Interviewer: The target is a DUF1949 domain-containing protein from Pseudomonas aeruginosa, possibly just one domain of it: DVYKRQRFACAFADHALLKARSLALGASVAAEDYGADGVVLTLELPVARFEALQALLVDLSRGQVRLQRLDA

The starting design is an 89-residue minibinder: MNNGLTEEEREFIKRELKGGKKAARFIKESLKKPLTRKQKKNLMDLLASQFILLDLVEELVRKSSEEDRKEYREIFEELEKLYREVEAQ

Where does it sit?

Designer: Its first two helices lie against a target helix, running from about Phe12 to Leu23, and the neighboring strands, which include Glu32 and Tyr34. Every structure and outcome here comes from computation, with nothing measured in an assay.

Interviewer: The first step puts phenylalanine in place of Leu53, which rests against the target's Ala16 and Lys19 from the binder's second helix. Does it enhance predicted binding?

Designer: Yes, greatly, and it becomes the running best. The ring keeps those contacts and reaches the target's Ala20 and Leu23, probably covering more nonpolar surface. Among other shifts, binder Ala23 and Phe26 gain contact with target Tyr34 and Phe12 respectively, while binder Ile52 leaves target Ala16.

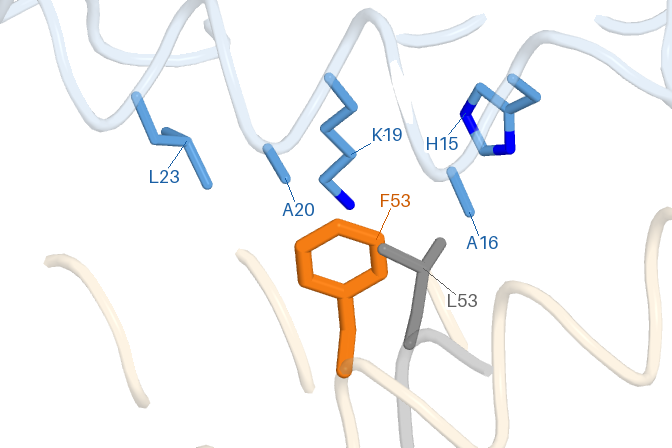
Phenylalanine (orange) in place of Leu53 (gray), with target His15, Ala16, Lys19, Ala20 and Leu23 in blue. The close-ups each come from a single predicted structure, whose polar contacts are dashed; some don't hold up in repeat predictions, and the text doesn't count them.

Interviewer: Tyr83, on the binder's third helix, has no steady target contact. Is predicted binding lower or higher with lysine in its place?

Designer: Neither; it is essentially the same, so tyrosine stays. Lysine doesn't engage the target either.

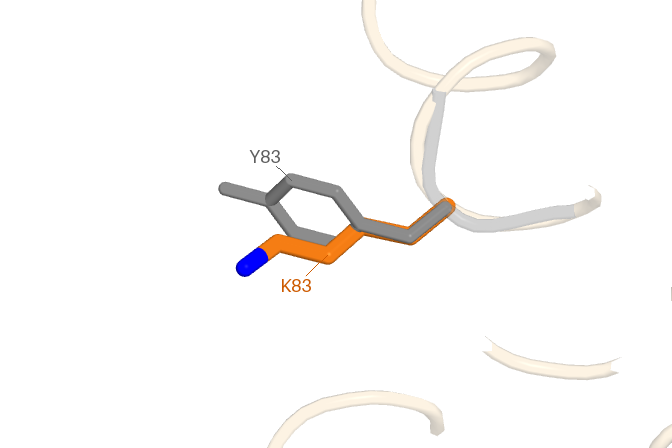
Lysine in place of Tyr83, with no target residue nearby.

Interviewer: What's the verdict on valine in place of Ala23, which touches target Tyr34 from the first helix?

Designer: Indifferent: no real change in modelled binding, and alanine stays. Valine meets the same ring, and binder Ser49 gains a hydrogen bond to the backbone of target Ala16, to no evident benefit.

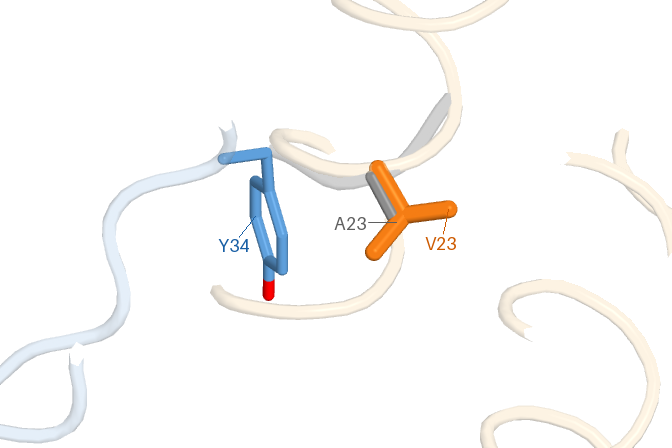
Valine in place of Ala23, beside target Tyr34.

Interviewer: Lys38, on the second helix, forms a salt bridge with target Asp37. Tell me whether arginine in its place improves predicted affinity.

Designer: No, it holds steady, and lysine stays. Arginine makes the same bridge, so either positive side chain seems to serve.

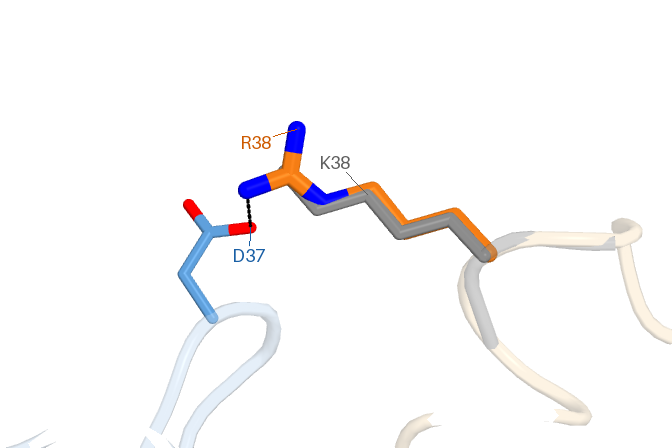
Arginine in place of Lys38, beside target Asp37.

Interviewer: Arg15, on the first helix, lies against target Val29 and hydrogen-bonds to its backbone. Would tryptophan in its place improve on the running best?

Designer: No, a large predicted setback, so arginine stays. The binder can no longer be placed with confidence, leaving its contacts unknown. A bulky, rigid ring may be unable to follow the strand as arginine does.

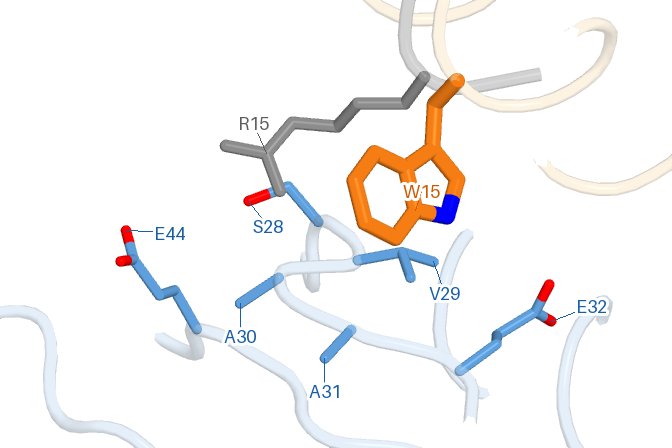
Tryptophan in place of Arg15, with target Ser28 through Glu32 and Glu44.

Interviewer: Phe26, on the first helix, nestles against the target's Phe12, Tyr34 and Gly35. Does tyrosine in its place enhance computed binding?

Designer: No, it is about unaltered, and phenylalanine stays. Tyrosine keeps the target's Tyr34 and Gly35 and adds a hydrogen bond to the Gly35 backbone, but loses target Phe12. Gain and loss may cancel.

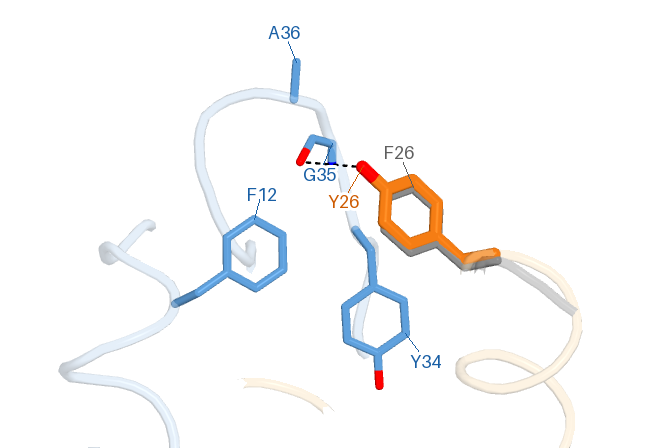
Tyrosine in place of Phe26, with target Phe12, Tyr34, Gly35 and Ala36.

Interviewer: Lys22, on the first helix, hydrogen-bonds to the target's Glu32 backbone, pairs with its Asp33 and leans on its Tyr34. Is predicted binding lower or higher with arginine in its place?

Designer: Lower, so lysine stays. Arginine keeps only the salt bridge, which suggests that this spot needs lysine's shape as well as its charge.

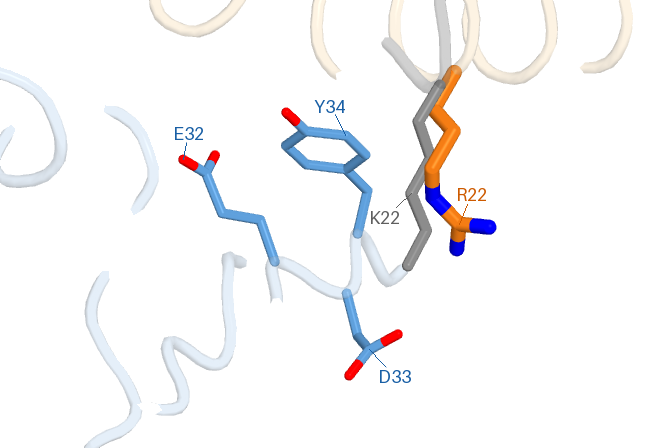
Arginine in place of Lys22, with target Glu32, Asp33 and Tyr34.

Interviewer: What's the verdict on glutamine in place of Phe53, which covers the target's Ala16, Lys19, Ala20 and Leu23?

Designer: Unfavorable: weaker predicted binding, and phenylalanine stays. Glutamine hydrogen-bonds to the target's His15 and Lys19 and still lies along that lysine, but gives up the rest of the patch. Polar bonds apparently don't repay the lost nonpolar contact.

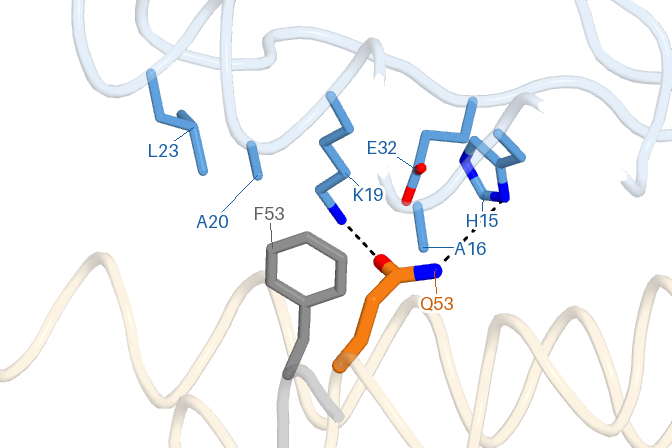
Glutamine in place of Phe53, with target His15, Ala16, Lys19, Ala20, Leu23 and Glu32.

Interviewer: Asp45, on the second helix, sits against the target's Phe12 and Ala13. Tell me whether tyrosine in its place improves expected affinity.

Designer: Yes, expected affinity improves, and this is the new running best. Tyrosine touches the same residues, but an aromatic ring probably suits these nonpolar neighbors better than a charged carboxylate, which prefers water.

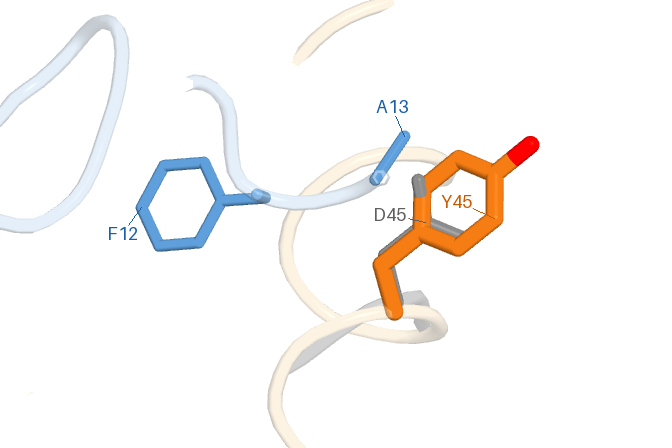
Tyrosine in place of Asp45, with target Phe12 and Ala13.

Interviewer: Glu7, early in the binder's first helix, makes no lasting target contact. Would proline in its place improve on the running best?

Designer: No, a lateral change in the prediction, so glutamate stays. Proline makes no steady contact either. It often disrupts helices, but may be tolerated this near the start of one.

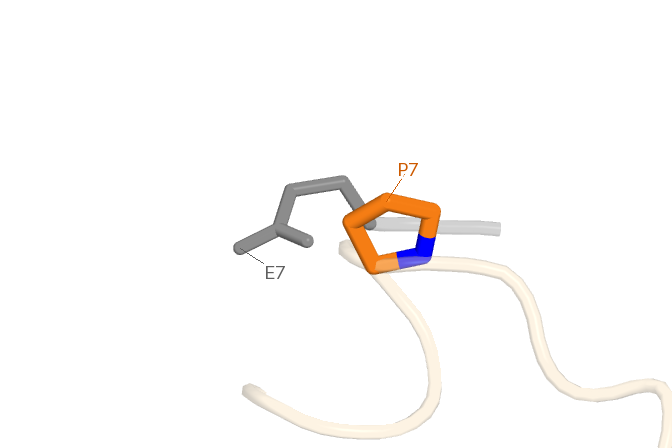
Proline in place of Glu7, with no target residue nearby.

Interviewer: Arg10, on the same helix, also lacks a steady target partner. Does valine in its place enhance modelled binding?

Designer: No, it is essentially unaltered, and arginine stays. Valine likewise sits outside the interface, which probably explains the indifference.

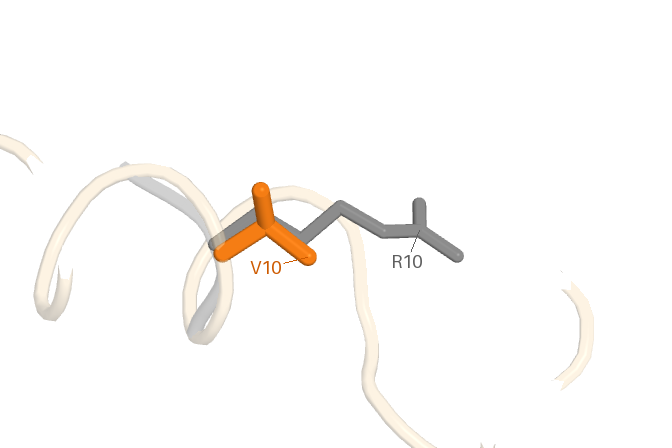
Valine in place of Arg10, with no target residue nearby.

Interviewer: Ser49, on the second helix, hydrogen-bonds to target His15 and touches target Ala16. Is predicted binding lower or higher with leucine in its place?

Designer: Far lower, so serine stays. No reliable arrangement of the complex emerges, so the reason is tentative: leucine's side chain cannot make that hydrogen bond and may be too large for the gap.

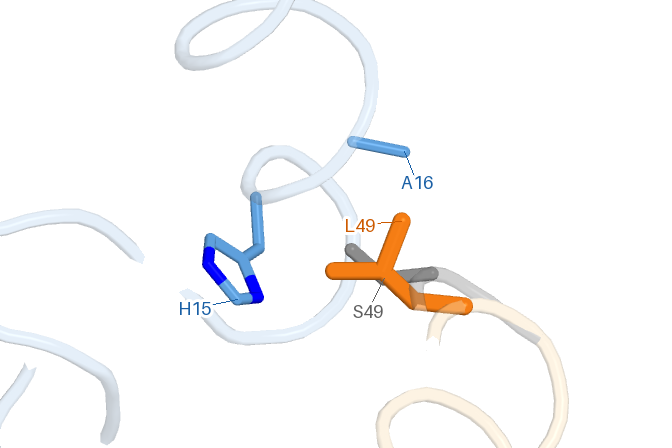
Leucine in place of Ser49, with target His15 and Ala16.

Interviewer: What's the verdict on asparagine in place of Gln50, a second-helix residue that just grazes the target's His15, Glu32 and Tyr34?

Designer: Indifferent: no real change in computed binding, and glutamine stays. The shorter amide brushes only target Tyr34, so those faint contacts seem to matter little.

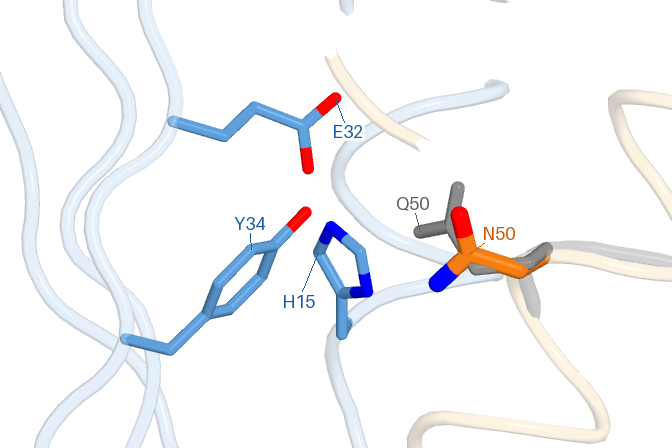
Asparagine in place of Gln50, with target His15, Glu32 and Tyr34.

Interviewer: Tell me whether phenylalanine in place of Tyr45, which rests on the target's Phe12 and Ala13, improves predicted affinity.

Designer: No, it is steady, and tyrosine stays. Phenylalanine keeps the same contacts without a hydroxyl, supporting the idea that the ring provides the advantage over aspartate.

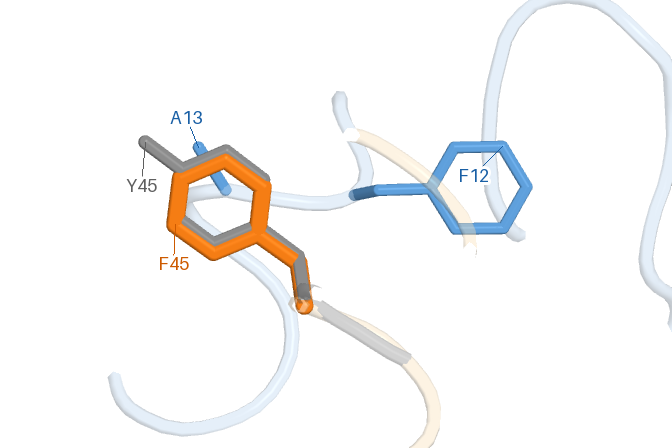
Phenylalanine in place of Tyr45, with target Phe12 and Ala13.

Interviewer: Binder Lys22 still engages the target's Glu32, Asp33 and Tyr34. Would glutamate in its place improve on the running best?

Designer: No, a predicted setback, so lysine stays. Glutamate loses the salt bridge and backbone hydrogen bond, only skimming the target's Glu32 and Tyr34. Binder Arg15 also loses its hold on the target's Ser28 and Val29. This acidic strand probably repels another negative charge.

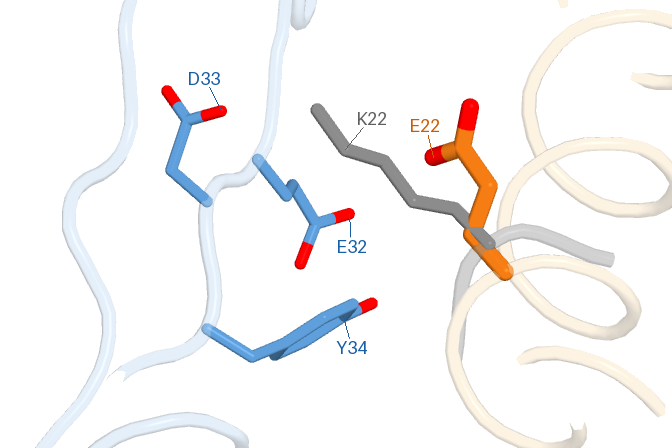
Glutamate in place of Lys22, with target Glu32, Asp33 and Tyr34.

Interviewer: Does glycine in place of Phe53, the ring over the target's Ala16, Lys19, Ala20 and Leu23, enhance modelled binding?

Designer: No, it reduces modelled binding sharply, and phenylalanine stays. Glycine makes no steady contact, and binder Phe26 slips off target Gly35. Removing the side chain likely leaves the patch bare and may loosen the binder's helix.

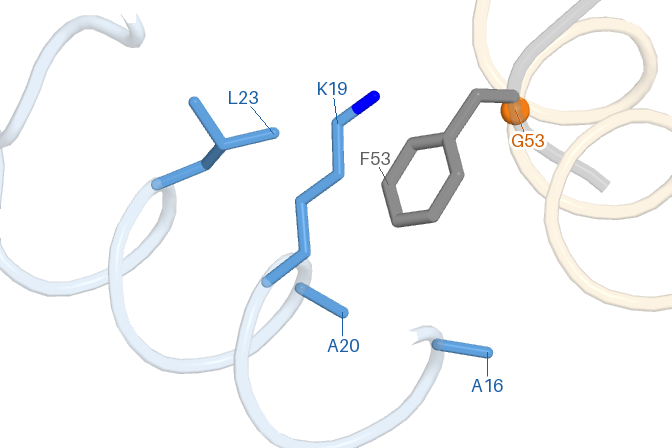
Glycine in place of Phe53, with target Ala16, Lys19, Ala20 and Leu23.

Interviewer: Glu16, on the first helix, forms a salt bridge with target Lys19 but lies near the like charge of target Glu32. Is predicted binding lower or higher with alanine in its place?

Designer: Much lower, so glutamate stays. The binder's placement becomes too uncertain to read contacts from. Plausibly, the salt bridge is worth more than any relief from repulsion.

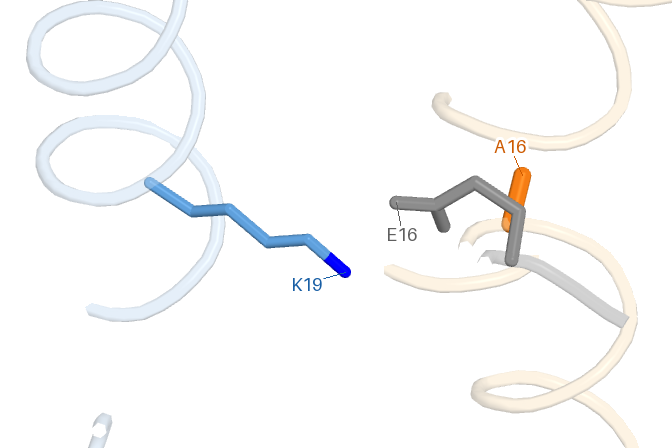
Alanine in place of Glu16, beside target Lys19.

Interviewer: The binder's own Phe12, on its first helix, now only brushes target Leu23. What's the verdict on arginine in its place?

Designer: Unfavorable: far weaker predicted binding, and phenylalanine stays. Arginine finds no steady target partner. Binder Phe53 gains target His15, but binder Ser49 loses the target's His15 and Ala16, and binder Arg15 loses its hydrogen bond to target Ser28. The old ring's light contact doesn't explain so large a drop; it may help position its neighbors.

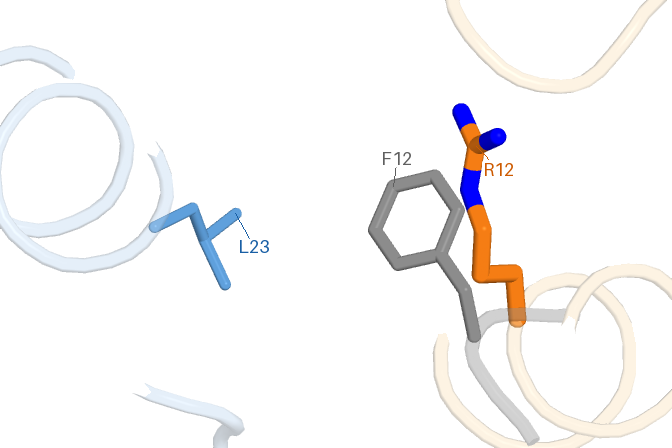
Arginine in place of binder Phe12, beside target Leu23.

Interviewer: Gly19, on the first helix, lightly touches target Tyr34. Tell me whether alanine in its place improves computed affinity.

Designer: Yes, computed affinity improves, making this the running best. Alanine only grazes the target's Glu32 and Tyr34, while binder Arg15 gains contact with target Ala30. The contacts explain little here; alanine may steady the helix or fill a small gap.

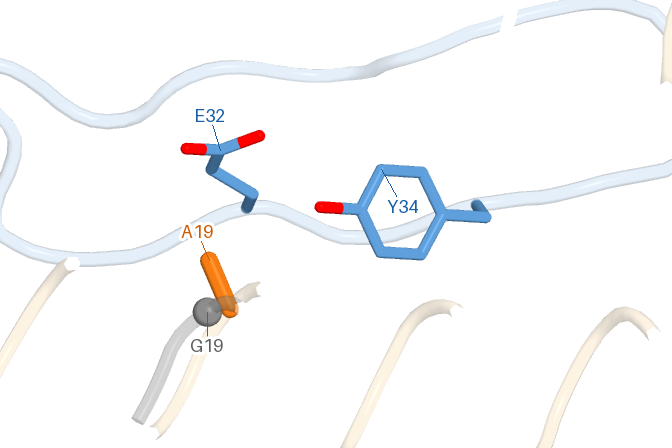
Alanine in place of Gly19, with target Glu32 and Tyr34.

Interviewer: Which design is best overall?

Designer: The one with phenylalanine in place of Leu53, tyrosine in place of Asp45 and alanine in place of Gly19. It is predicted to bind far better than the start, with a confidently modelled interface: MNNGLTEEEREFIKRELKAGKKAARFIKESLKKPLTRKQKKNLMYLLASQFIFLDLVEELVRKSSEEDRKEYREIFEELEKLYREVEAQ

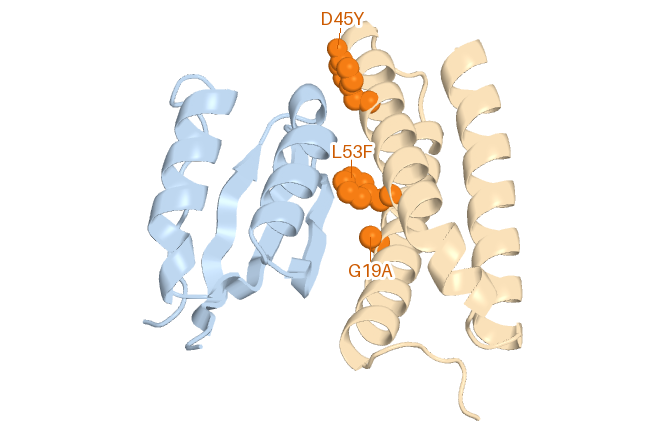
The final complex, with the target pale blue, the binder pale orange and the side chains that differ from the start as orange spheres.

Interviewer: What does this target want from a binder?

Designer: Along the target helix, the predictions favor aromatic rings on the nonpolar patches: phenylalanine at binder position 53, over the target's Ala16, Lys19, Ala20 and Leu23, and tyrosine or phenylalanine at 45, over its Phe12 and Ala13. Between them, they favor the small Ser49, hydrogen-bonded to target His15.

On the binder's first helix, they favor well-fitted charges: Arg15 along the target strand and paired with its Glu44, Glu16 paired with its Lys19, and Lys22 reaching both its Asp33 and its Glu32 backbone. Near target Tyr34, alanine is preferred to glycine at binder position 19, while 23 accepts alanine or valine and 26 accepts phenylalanine or tyrosine.

In the binder, they argue against tryptophan at 15, leucine at 49, glutamine or glycine at 53, alanine at 16, and glutamate or even arginine at 22. They also disfavor arginine at 12, where phenylalanine seems to matter despite hardly touching the target.